Substitutions in a minibinder against a GspG domain protein

The target is the type II secretion system protein GspG C-terminal domain-containing protein from Pseudoalteromonas luteoviolacea.

Target sequence: MITSLFGNQTDKDVSRVLKIAEALAIYHTKPSNNLADLNALKTLTELHPELLNTVPLDKWGSPFEYRYLTHSPLTFMIYSSGSIRQNNTFTFYLFREENNRFIMAKVES

Starting minibinder sequence: KLRVYLYEIEFDPADGRFVIKGPKKPVEVDEDDDELTAENLSPETLKALRKDIKKALRFIRELMQ

Backbone model:
């Protein structure tokens, strides 16, 4: 087994999820943008390819999906559709904004 | 028997990038109302996180049915 020199090779999906979350957070900073109206990540790639040019795939080869939760504080989740479809399990990444930072909770069954 | 991993994420406005601060240990949590613990988070934040996690679980469970 090869472990990354950065200590977390098994979290490759985390890196992909963080790119999605960055794009959503930046999108949220503009007053005219409402995450609640953004129904799918593919729509974000069409509107703002400079923020997110493609929807990253999870480790099962399926696109990640997104769900907006609340506006104040900003909370949303990104989840693996491949885990649900192929393993009947779930993995999701909940993001909660607090004090100009985010807390990410990775939750898996 | 949920595994929960907590990460503190900072946004670097100069680069427009998220940076994870340090590794966090997983916390095994029953779906029933167990409390999360973390050294760098206030009790209020942990309580709000647990509430948010329950919302996300309800959505995921409905999606899986």
């Amino acid at each position: 087994m090869i472990t990354s020199l950065f200590g977390n090779q098994t979290d490759k999906d985390v890196s992909r999820v963080l790119k999605i979350a960055e794009a959503l957070a930046i999108y949220h900073t503009k007053p005219s943008n409402n995450l609640a109206d953004l129904n799918a990540l593919k729509t974000l790639t069409e509107l703002h390819p400079e923020l997110l040019n493609t929807v990253p795939l999870d480790k099962w080869g399926s696109p990640f999906e997104y769900r907006y939760l609340t506006h104040s504080p900003l909370t949303f989740m990104i989840y693996s559709s491949g885990s649900i479809r192929q393993n009947n399990t779930f993995t999701f990444y909940l993001f909660r904004e607090e004090n100009n930072r985010f807390i990410m909770a990775k939750v898996e069954s | 028997k949920l595994r929960v991993y907590l990460y503190e994420i900072e946004f670097d406005p100069a680069d427009g990038r998220f940076v994870i601060k340090g590794p966090k240990k997983p916390v095994e949590v029953d779906e029933d109302d167990d409390e999360l613990t973390a050294e760098n988070l206030s009790p209020e934040t942990l309580k709000a996180l647990r509430k948010d996690i329950k919302k996300a679980l309800r959505f995921i469970r409905e999606l899986m049915q």

All structures and outcomes here are computed predictions, untested by experiment.

How does the starting binder respond to Y7W/F11W/R61F? The mutant ranks about the same, so the start remains the running best. In the first strand, W7 keeps its backbone hydrogen bond to target M104 and also reaches K106. W11 trades target I26 for A25, T29, R101 and F102, and bonds to the backbone of N100. In the helix, F61 meets target F90 as arginine does. The added contacts bring no predicted gain.

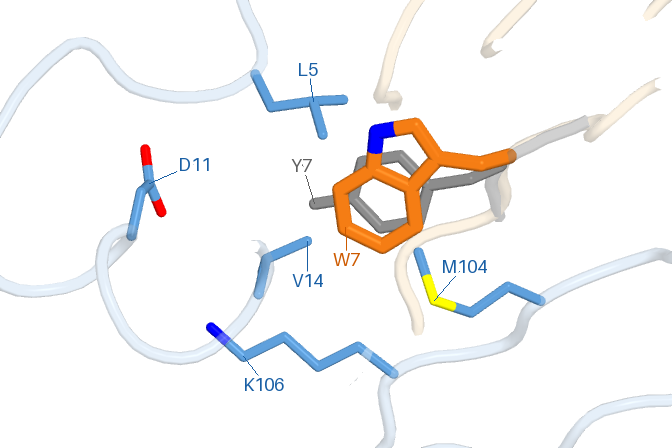
Y7W, with the old side chain in gray, the new one in orange, and target residues including M104 and K106 in blue. Dashes in these pictures mark polar contacts in a single prediction; only those that persist from model to model count as bonds in the text.

What does R17E/I60M do? Predicted binding stays about level, and neither substitution is kept. Glutamate in the second strand removes a positive charge near target K19 but only grazes target E22. In the helix, M60 retains isoleucine's contacts with target M77, Y79, F90 and F92 and adds I84, suggesting that a flexible hydrophobic chain also suits this patch.

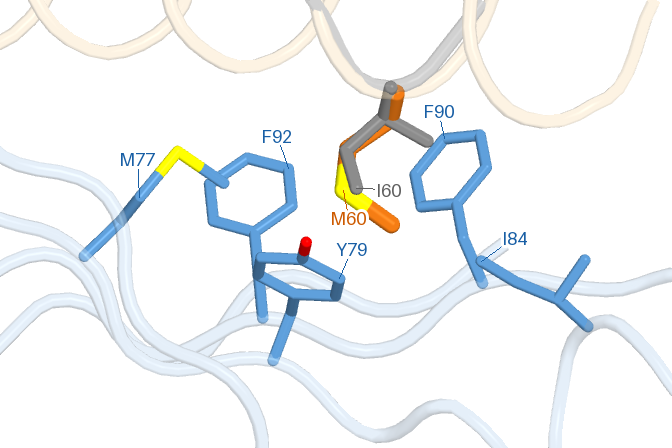
I60M among target M77, Y79, I84, F90 and F92.

How does K1A/L2I, at the binder's N terminus, fare? It roughly ties with the start and is dropped. Position 1 hardly engages the target as lysine or alanine. I2 stays against target F90 but loses V107, a contact that appears dispensable at this position.

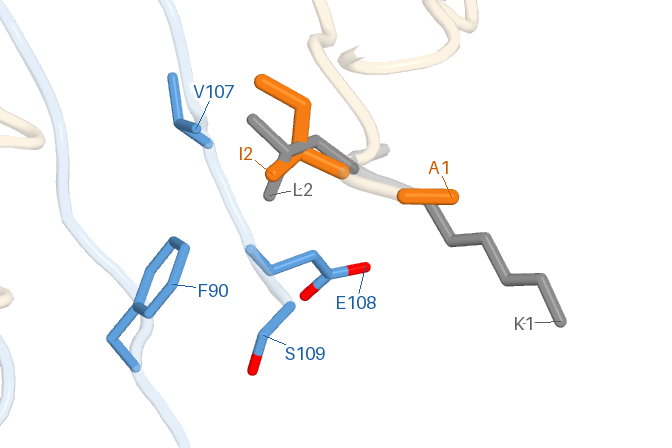
L2I and K1A beside target F90, V107, E108 and S109.

What follows from L49I/I53F/I60Y in the helix? The mutant is predicted to bind more weakly, so the start stays. I49 keeps target I103 but loses R96, F53 adds target F92 to V107, and Y60 meets the same partners as isoleucine. Binder R61 and M64 lose target F90 and N88, respectively. The larger rings may disturb how the helix sits, though no substitution can be singled out.

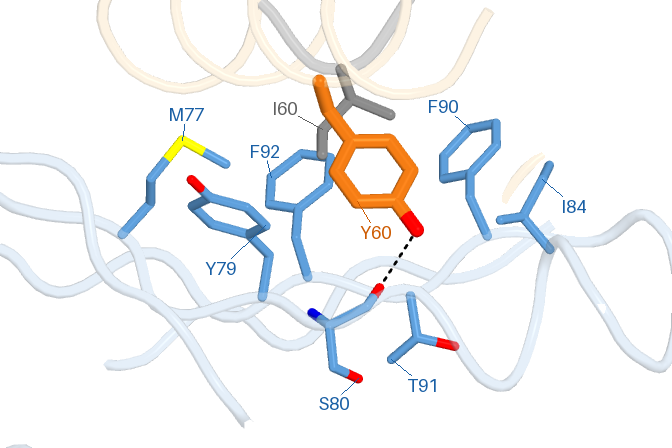
I60Y with target residues including M77, Y79, F90 and F92.

Where does L2F/R17Y place? It ranks alongside the start and is not carried forward. F2 holds target V107 and gives up F90, the reverse of isoleucine there. Y17 removes the like charge near target K19 but only brushes E22, so relieving that repulsion again shows no evident benefit.

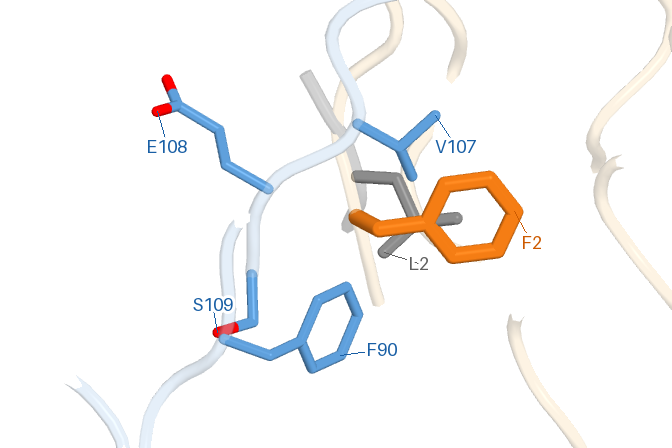
L2F near target F90, V107, E108 and S109.

What happens with Y7F/I9V in the first strand? The prediction hardly moves, and the start is retained. Both positions keep their backbone hydrogen bonds to the target. F7 still lies against target M104 and adds F6, while the shorter V9 keeps target F102 and exchanges F95 and M104 for L18. The intact strand pairing may explain the tolerance.

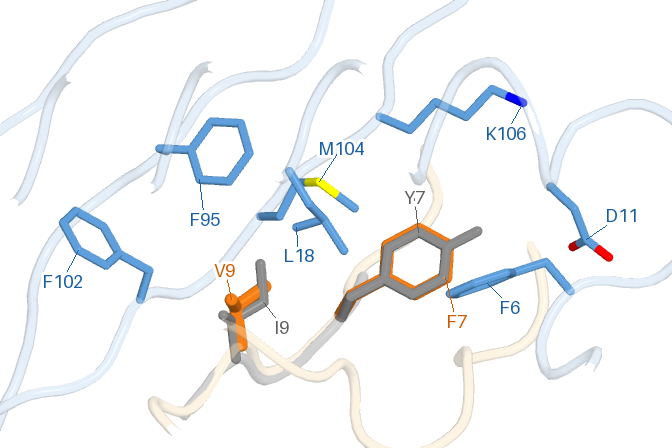
I9V and Y7F with target residues including F6, L18, F95, F102 and M104.

How does K1Q/D52E compare? It is predicted to bind about as well as the start and is set aside. Q1 remains at the fringe of the interface. In the helix, the longer E52 preserves the salt bridge to target R96 and the contact with L94, and extends to T75 without apparent advantage.

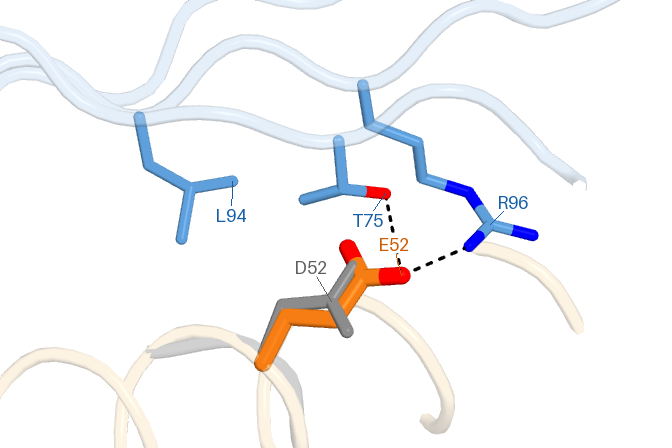
D52E beside target T75, L94 and R96.

What is the effect of L6V/F18L/I60E? This mutant comes out behind in the prediction and is discarded. V6 loses target A105, and binder L18 loses target A25 while keeping A21, E22 and F102. E60 retains target F90 but loses M77, Y79 and F92. A charge in that hydrophobic patch is a plausible cost, although the shortened side chain at position 6 may also contribute.

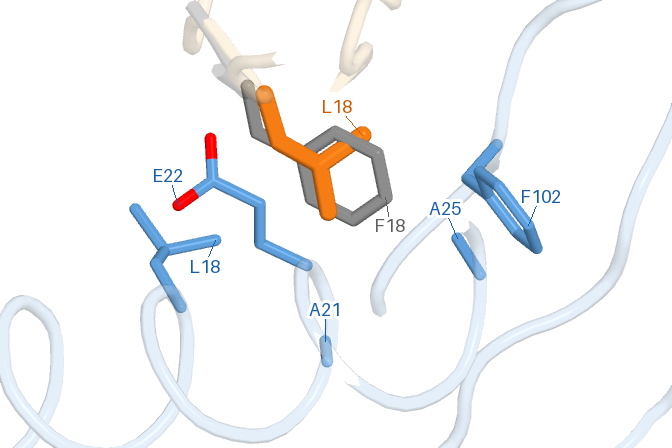
Binder F18L with target L18, A21, E22, A25 and F102.

How does R3L/P23V/A56S fare? It comes out ahead in the prediction and becomes the running best. The contacts do not explain why. L3 keeps the backbone bond to target E108, S56 meets target M77 and F92 as alanine does, and position 23 has no consistent target contact before or after. Valine generally suits a strand better than proline, so the binder's second strand may benefit.

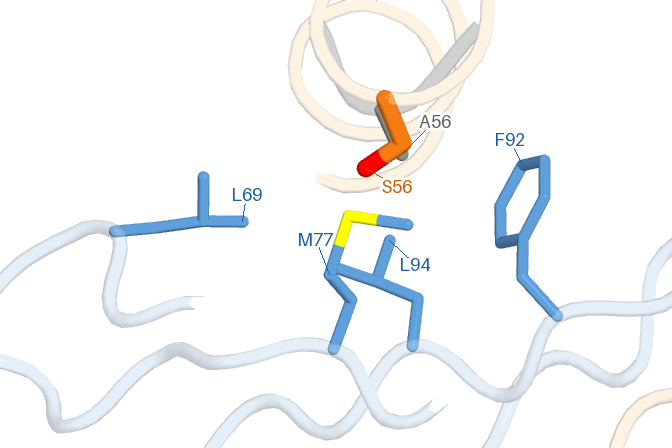
A56S among target L69, M77, F92 and L94.

What does L2F/I9L/D52I do to this new running best? The ranking is essentially unchanged, and the substitutions are left out. F2 keeps target F90 and V107 but loses S109, while L9 adds target F95. I52 gives up the salt bridge to target R96 and instead rests against T75, L94 and R96. Binder V4 and I53 lose target V107, so gains and losses may cancel.

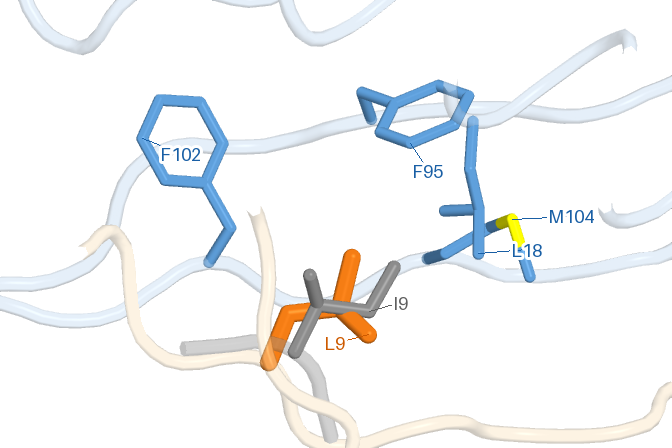
I9L with target L18, F95, F102 and M104.

What if L3R/S56A restores two starting residues? The mutant ranks about level, and the running best keeps L3 and S56. The backbone bond to target E108 and the contacts with M77 and F92 persist either way. Since this mutant differs from the start only by P23V, that substitution probably accounts for the earlier gain.

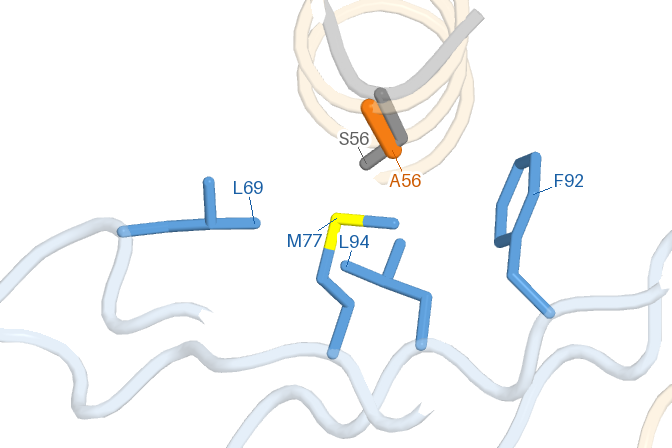
S56A among target L69, M77, F92 and L94.

Where does F18L/L41V land? It is predicted to bind more tightly, and both substitutions are carried forward. Binder L18 exchanges target A25 for target L18, keeping A21, F102 and the backbone hydrogen bond to E22. In a loop, V41 largely withdraws from target I103. Binder F11 gains target T29, and binder R17 forms a salt bridge with target E22. Leucine may fit better against the target helix, but it is not tested alone, and any benefit is outweighed in L6V/F18L/I60E.

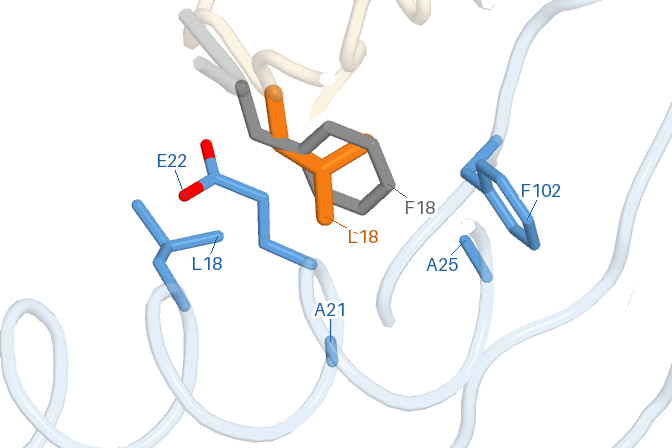
Binder F18L beside target L18, A21, E22, A25 and F102.

What comes of L18F/V23P? The mutant ranks worse, so the running best stands. F18 returns to target A25 and leaves target L18, while binder F11 loses target A25 and T29, hinting that the two rings compete for space. V23 touches target F6 in the running best, and proline loses that contact. Either reversal, or both, could be responsible.

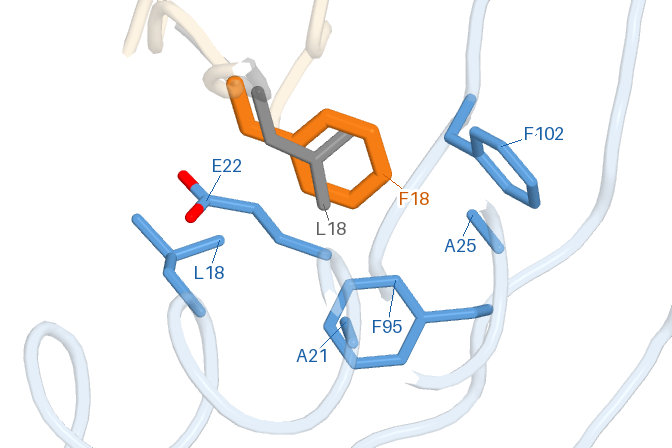
Binder L18F with target L18, A21, E22, A25, F95 and F102.

How does L6V/I9V/I60M compare? It is predicted to bind worse and is not kept. V6 again loses target A105, V9 loses target F95 and M104, and M60 keeps isoleucine's partners. I9V and I60M each appear in earlier neutral mutants, which makes L6V the likeliest cause, though shortening two side chains on one strand may compound the cost.

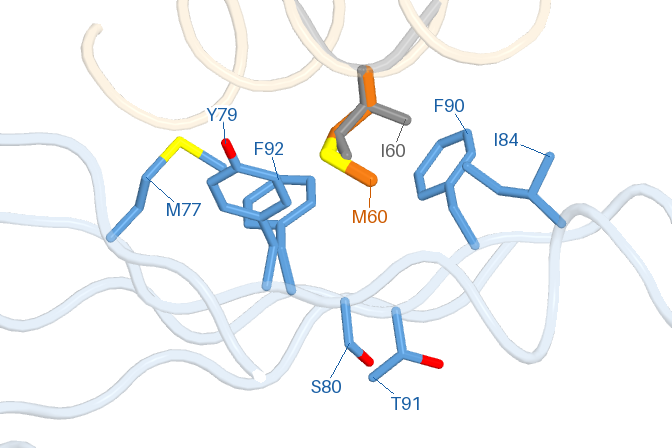
I60M with target residues including M77, Y79, F90 and F92.

What does F11P/R17E change? Predicted binding is much the same, and the running best is retained. P11 gives up phenylalanine's contacts with target A25, I26, T29 and F102, and E17 replaces the salt bridge to target E22 with a like charge. A new salt bridge from binder E8 and a backbone hydrogen bond from binder N40, both to target R101, may compensate.

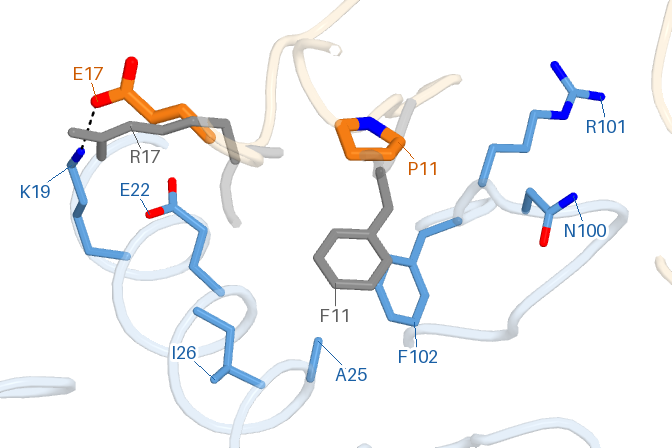
F11P and R17E near target residues including K19, E22, A25, I26, R101 and F102.

How does A48L/L57V/I60M in the helix fare? It comes out about even in the prediction and is not adopted. L48 rests against target R96, which alanine scarcely reaches. V57 keeps target F90 and F92, and M60 keeps target M77, Y79, F90 and F92. The hydrophobic face stays covered, consistent with the unchanged ranking.

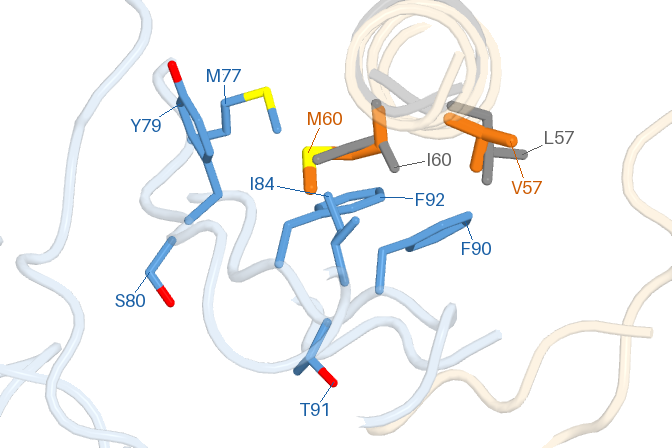
I60M and L57V with target residues including M77, Y79, F90 and F92.

The best design overall carries R3L/F18L/P23V/L41V/A56S and is predicted to bind better than the start, with a confidently modelled interface.

Final sequence: KLLVYLYEIEFDPADGRLVIKGVKKPVEVDEDDDELTAENVSPETLKALRKDIKKSLRFIRELMQ

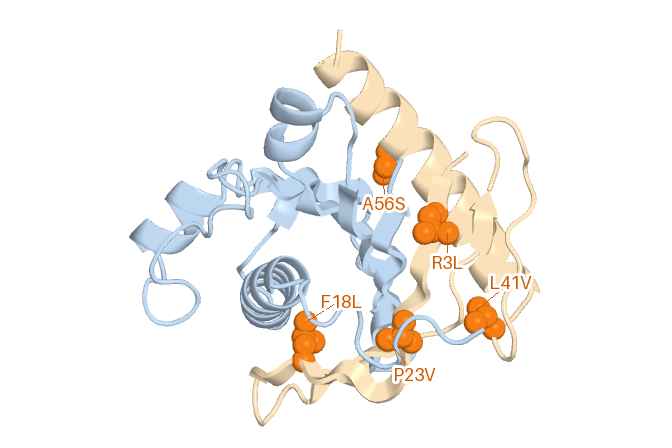
The final complex, with the target in pale blue, the binder in pale orange and the side chains that differ from the start as orange spheres.

The predictions favor a binder whose first strand pairs, through the backbone at positions 3, 5, 7 and 9, with target E108, K106, M104 and F102. Aromatic side chains suit position 7, and aliphatic ones suit position 9. Leucine at position 6 reaches target A105, and both mutants that shorten it to valine rank worse. In the second strand, the favored combination is leucine at 18, against target L18, A21, E22 and F102, with valine rather than proline at 23.

On the binder's helix, the predictions favor hydrophobic side chains at 57, 59, 60, 63 and 64, covering the patch around target M77, Y79, F90 and F92. Position 60 accepts isoleucine or methionine. Glutamate there, or bulky rings at both 53 and 60, look best avoided, although that evidence comes from combined substitutions. Positions 1, 2, 3, 11, 17 and 52 tolerate varied side chains, and simply adding contacts does not reliably improve predicted binding.